User: The target is the phosphate transport regulatory protein PhoU from Actinomycetes: MRDAYHEELDSIGEGLVEMARLVGSAVGRATTAMLDADLKLAESVIAADQKVDDLQHDLEARAIALLARQQPVATDLRIVVTSLRMSADLERSGDLAQHVAKLARLRFPESAVPRDLHATILEMGQLAQRLMAKAAEVIITEGRRPGCSSWSRTTTRWTCCTGLLFQHLI

The starting minibinder has 85 residues: DIERYLRELARERRANTPDYREAYKIYFELIQNLAIRALRAIFDVSHPSRHGSRRRRKAERMVRRRWRYWRDEMKAWLKRQAEEQ

Co-folded model of the target and the binder:
Amino acid sequence: MRDAYHEELDSIGEGLVEMARLVGSAVGRATTAMLDADLKLAESVIAADQKVDDLQHDLEARAIALLARQQPVATDLRIVVTSLRMSADLERSGDLAQHVAKLARLRFPESAVPRDLHATILEMGQLAQRLMAKAAEVIITEGRRPGCSSWSRTTTRWTCCTGLLFQHLI
Amino acid sequence: DIERYLRELARERRANTPDYREAYKIYFELIQNLAIRALRAIFDVSHPSRHGSRRRRKAERMVRRRWRYWRDEMKAWLKRQAEEQ
Repeated sequence: MRDAYHEELDSIGEGLVEMARLVGSAVGRATTAMLDADLKLAESVIAADQKVDDLQHDLEARAIALLARQQPVATDLRIVVTSLRMSADLERSGDLAQHVAKLARLRFPESAVPRDLHATILEMGQLAQRLMAKAAEVIITEGRRPGCSSWSRTTTRWTCCTGLLFQHLI
Repeated sequence: DIERYLRELARERRANTPDYREAYKIYFELIQNLAIRALRAIFDVSHPSRHGSRRRRKAERMVRRRWRYWRDEMKAWLKRQAEEQ
């Protein structure tokens, strides 16, 4: 059944995916900017943070309006509340990536990282970027599955897959 | 031109910036926080309840353990650099 309520839930999910993708890109570029002392790349990360902030404010307003209008039940309420938490976490993560890019800019033309630590910094940035990409993938998968509002007994497959994927990531 | 101006501005700001040791420490803390937040997002979407919270906390401990390992490597590197001075 398609209606304005489900369209708004889909829209919230799409916004979260966009935020996660922007933050993942920002983390990767910020890490590279630090390692390579790349001023233009650092400036691109700093400039892009406004999009994440704008998306967060829009998403939060729409989620709150949905709660007020529709009074969603159990599972849907959990989805909306989770979306609000994710929006805040993604915005904070964007802020952190921006701070990394500002640090790279401050150290230009020198790298902000001693050569001996480049591999370690790269590994840390890549893990964070992979976790962001995984978050986006999870939102897409759960937002488009029939019965995604029915989580209790059907999450066993997801729990197993998440455990296996996490072990590969770490 | 704009690129040259930005480079000059960055050099001027460097007179008041921390050294390499502080720069990577700031990176370390920021990226760890980002990783933990991404992890929370993954588990919040996928599993609602006390069961999901336990698995989320286990995953968070694994990430924090990996960061402790990297932090200890960096501290050891810093100590060696200070002793060589």

Where do they meet?

Advisor: Binder helix 2 lies along a largely hydrophobic stretch of PhoU's helices, including Met86, Val100, Met124 and Met132. Helix 3 packs alongside, and helix 1 touches target Phe108. Every binding outcome comes from a predicted interface, so structures and results alike are computed, not measured.

User: What happens with binder Val45 to Asp plus Met62 to Leu?

Advisor: Predicted binding is weaker. Val45 in helix 2 rests against target Met86, Val138 and Glu142, whereas Asp only grazes Arg85. In helix 3, Leu62 trades target Phe166 for Gln167 and Ile170, and the binder shifts. Lost hydrophobic packing may matter, but neither mutation is isolated.

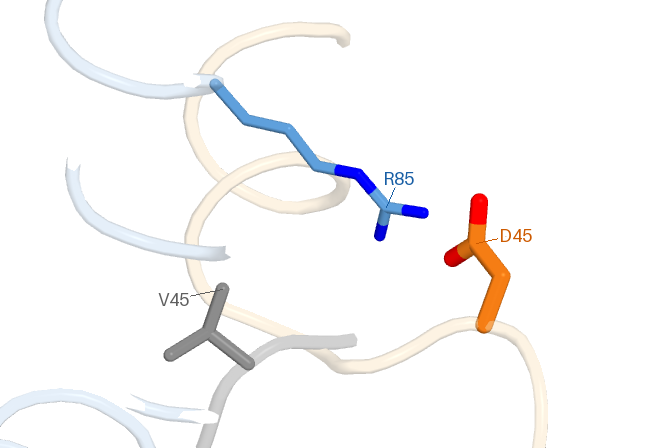
Val45 to Asp near target Arg85, with the old side chain overlaid in gray, the new one orange and target residues blue. In every panel, a dashed line is a polar contact in that particular model; the text counts only contacts that most of the models share.

User: And Ile42 to Arg?

Advisor: This is predicted to destabilize the complex. Ile42 in helix 2 nestles against target Leu131, Lys134 and Ala135. The candidate cannot be placed reliably, though a long, charged side chain probably suits that patch poorly.

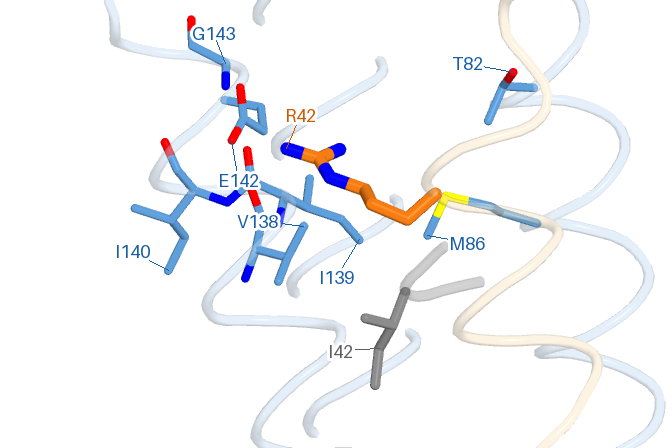
Ile42 to Arg, overlaid on the earlier pose near target Met86, Val138 and Glu142.

User: What about Ile42 to Val?

Advisor: It is also a predicted loss, with an uncertain pose. Valine stays hydrophobic but has one carbon fewer, suggesting that size matters here too.

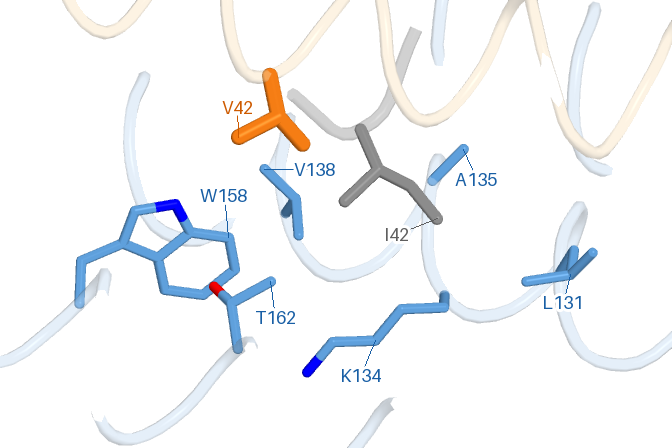
Ile42 to Val, overlaid on the earlier pose near target Leu131, Lys134 and Ala135.

User: How does Ala23 to Leu fare?

Advisor: It is predicted to diminish binding. Ala23 in helix 2 touches target Leu103 and Ala112. Leucine reaches Met34, Val100 and Ile121, but the binder moves and its Tyr27 loses a hydrogen bond to the Ile121 backbone. That disturbance may outweigh the added packing.

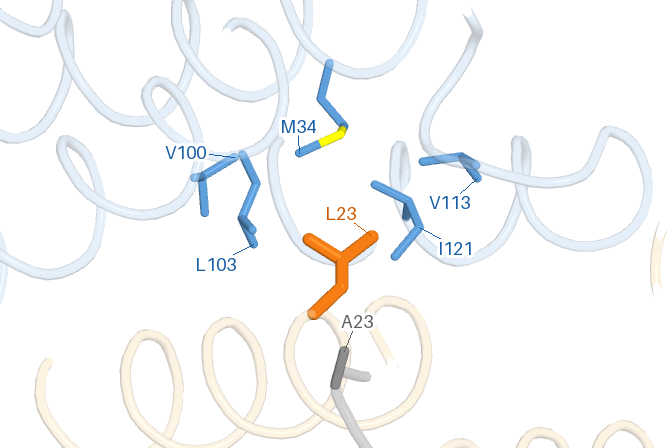
Ala23 to Leu among target Met34, Val100, Leu103 and Ile121.

User: Tyr27 to Asp together with Leu39 to Ser?

Advisor: Predicted binding is far weaker. Both sit in helix 2, where Leu39 only brushes target Leu131. Tyr27 fits among target Met34, Val100 and Met124 and hydrogen-bonds to Thr31 and the backbones of Ile121 and Gly125. Losing tyrosine seems the likelier cause, though the mutations come together and no dependable pose emerges.

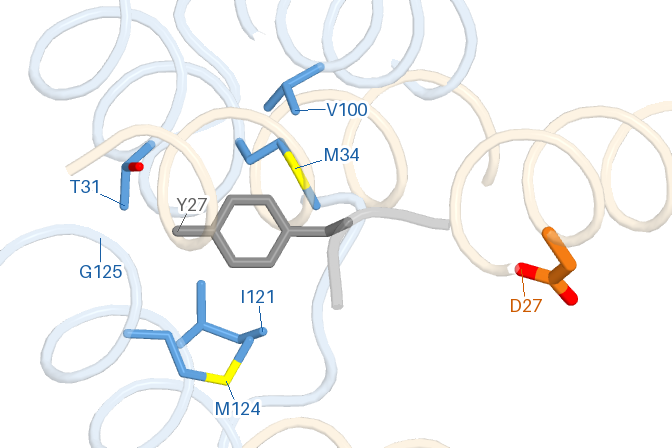
Tyr27 to Asp, overlaid on the earlier pose near target Thr31, Ile121 and Gly125.

User: What does Ile31 to Lys do?

Advisor: It brings a large predicted loss. Ile31, midway along helix 2, lies against target Val100 and Met124. The new arrangement is uncertain, but burying a charge between nonpolar residues is probably costly.

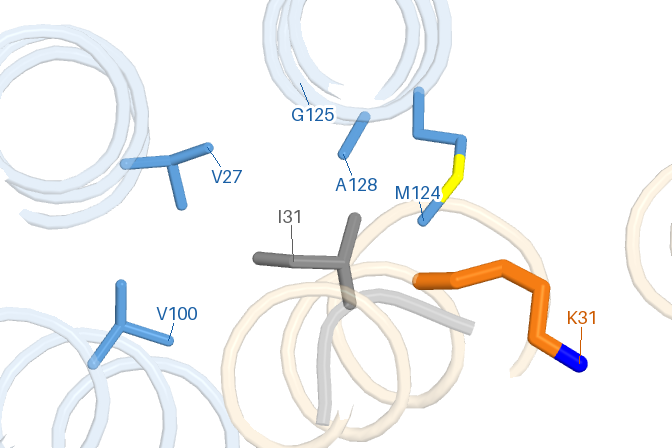
Ile31 to Lys, overlaid on the earlier pose near target Val100 and Met124.

User: Thr17 to Gln with Val63 to Ile?

Advisor: Predicted binding is about the same. Neither loop position 17 nor helix 3 position 63 holds a steady target contact, before or after. The starting design remains the running best.

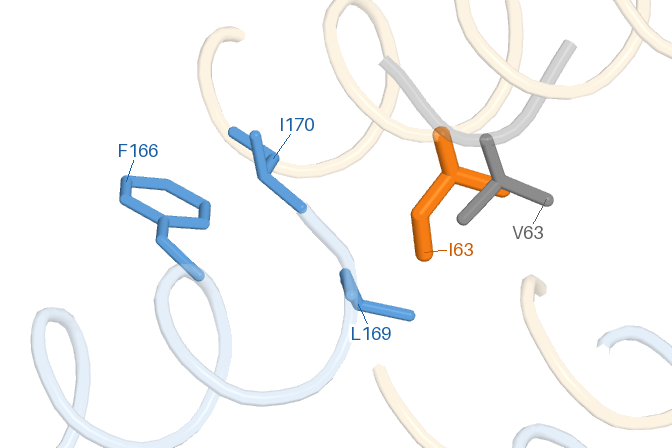
Val63 to Ile, shown with target Phe166, Leu169 and Ile170.

User: And Ala38 to Gly?

Advisor: The mutation is predicted to destabilize the complex. Ala38 touches target Leu131 and Met132, while glycine merely skims Met86 and Asp89 in a shifted pose. Removing the methyl group may both cost packing and loosen helix 2.

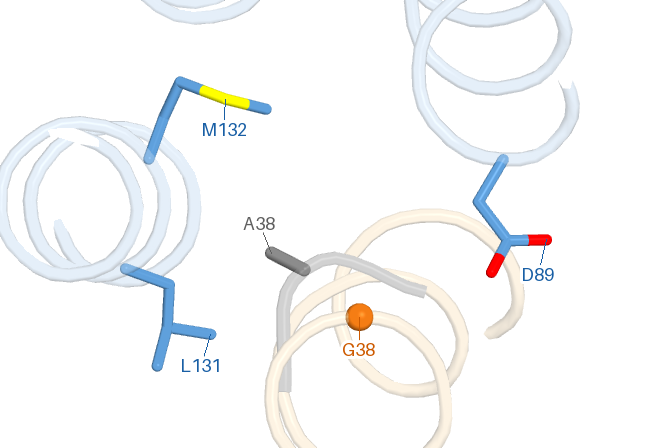
Ala38 to Gly, with target Asp89, Leu131 and Met132.

User: How about Tyr20 to Asp plus Ala35 to Phe?

Advisor: Predicted binding weakens. In helix 2, Tyr20 leans on target Arg107 and Pro114, and Ala35 lightly touches Ala128 and Leu131. Removing one ring could lose packing and adding another could crowd the interface, but without a reliable pose both are guesses.

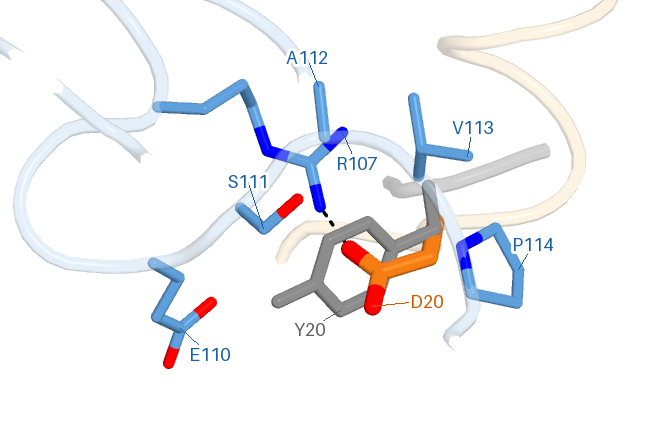
Tyr20 to Asp, with target Arg107, Glu110 and Pro114.

User: Leu39 to Trp with His51 to Asn?

Advisor: The pair is predicted to diminish binding. Leu39 and helix 3's His51 only graze target Leu131 and Thr159, respectively, and the candidate's placement is unclear. The contacts do not explain this result.

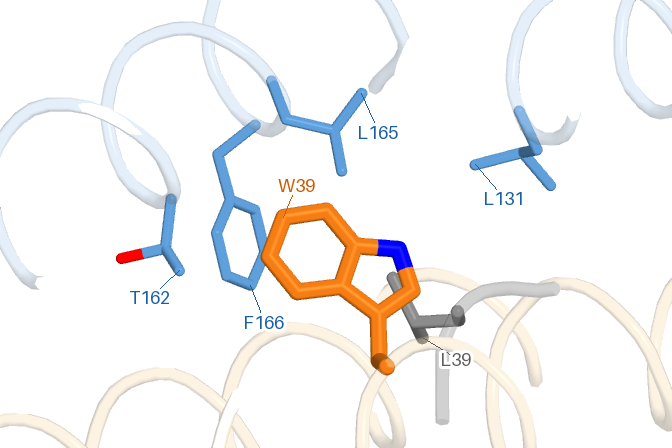
Leu39 to Trp, with target Leu131, Thr162 and Phe166.

User: What if Tyr27 to Leu accompanies His51 to Asn?

Advisor: The predicted loss is large, and no trustworthy pose emerges. Leucine is hydrophobic but lacks tyrosine's ring and hydrogen-bonding hydroxyl. Both candidates replacing Tyr27 fare very poorly, which implicates it, although neither changes it alone.

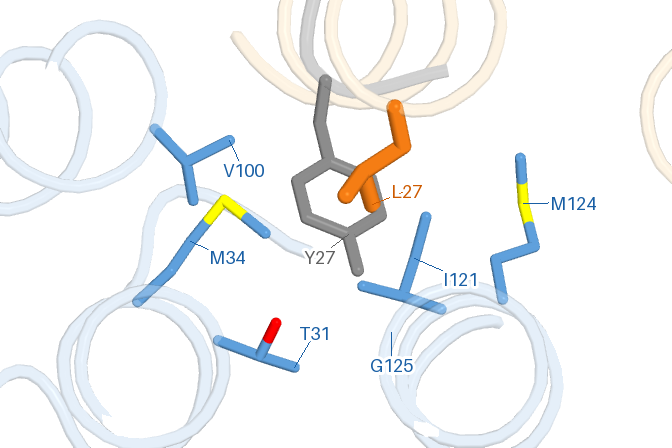
Tyr27 to Leu, with target Thr31, Met34 and Ile121.

User: Ala23 to Ile plus Ala38 to Ile?

Advisor: Predicted binding holds roughly level, so neither is kept. Ile23 exchanges target Leu103 and Ala112 for Met34, while Ile38 keeps Met132 and swaps Leu131 for Asp89 and Leu90. The binder shifts and its Phe28 leaves target Met124, so gains and losses may cancel.

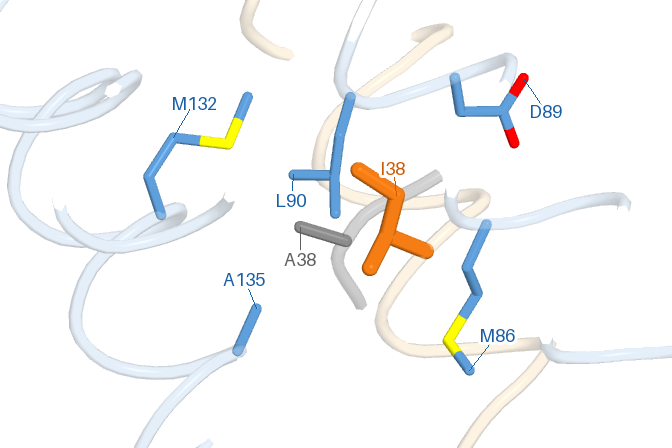
Ala38 to Ile, with target Asp89, Leu90 and Met132.

User: What comes of Asp19 to Arg?

Advisor: Predicted binding is far stronger, and this candidate becomes the running best. Position 19, early in helix 2, keeps its backbone hydrogen bond to target Arg107 as the pose shifts. Arginine also lies against Arg107 and forms a salt bridge with target Glu110, which plausibly outweighs having two positive charges close together.

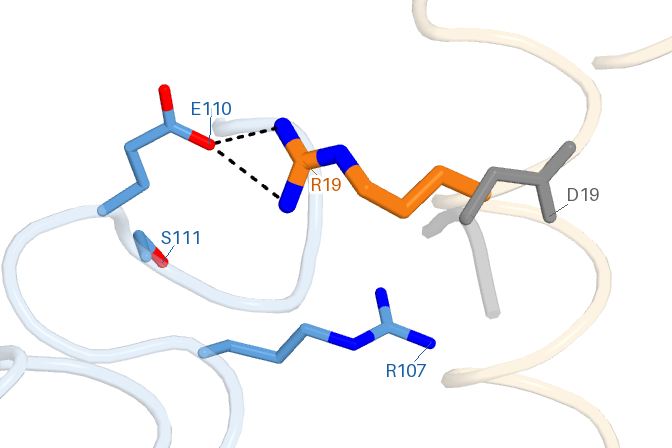
Asp19 to Arg, with target Arg107, Glu110 and Ser111.

User: On that background, Ala41 to Leu plus Trp67 to Tyr?

Advisor: Together they are predicted to boost binding, and both join the running best. In helix 2, Ala41 scarcely reaches target Met86 and Ala135, whereas leucine packs against both, plus Leu90 and Met132. In helix 3, Tyr67 retains tryptophan's contacts with target Met124 and Leu127 and adds hydrogen bonds to the Met124 and Ala128 backbones. Either mutation, or both, could supply the gain.

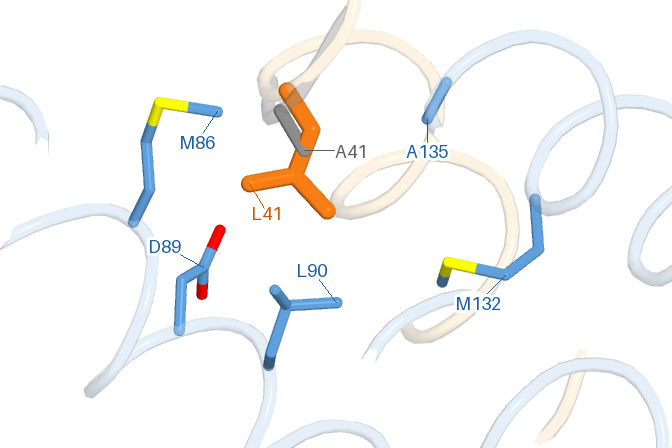
Ala41 to Leu among target Met86, Leu90, Met132 and Ala135.

User: And Gly52 to Tyr?

Advisor: Predicted binding is essentially unchanged, and the running best stands. Neither residue at this helix 3 position engages the target steadily.

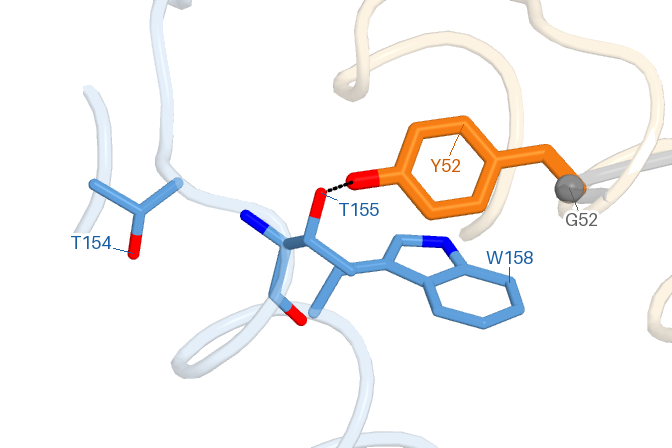
Gly52 to Tyr, shown with target Thr154, Thr155 and Trp158.

User: Which design comes out best overall?

Advisor: The one combining Asp19 to Arg, Ala41 to Leu and Trp67 to Tyr has a confidently modelled interface and far stronger predicted binding than the start: DIERYLRELARERRANTPRYREAYKIYFELIQNLAIRALRLIFDVSHPSRHGSRRRRKAERMVRRRYRYWRDEMKAWLKRQAEEQ

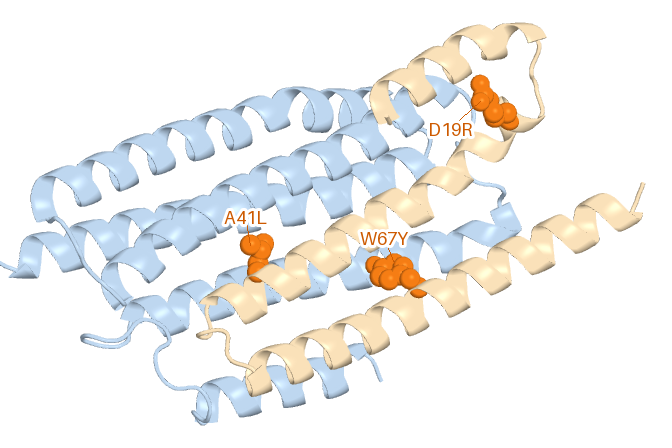
The final complex, with the target pale blue, the binder pale orange and the mutated side chains as orange spheres.

User: What does PhoU want from a binder?

Advisor: The predictions favor a hydrophobic face on helix 2, including Ile31, Leu34, Ala38, Leu41, Ile42 and Val45, with Tyr27 supplying both a ring and hydrogen bonds. On helix 3, aromatic Tyr67, Trp70 and Trp77 likewise combine packing with hydrogen bonding. Binder Arg37 and Asp44 pair with target Asp89 and Arg85. Arginine is favored over aspartate at binder position 19, although its salt bridge is not among the final design's contacts.

The predictions argue against charge at binder positions 31 and 42, and probably 45, against shrinking Ile42 or Ala38, and against replacing Tyr27. Extra bulk depends on location: leucine at 41 accompanies a predicted gain, while leucine at 23 brings a predicted loss despite touching more of the target.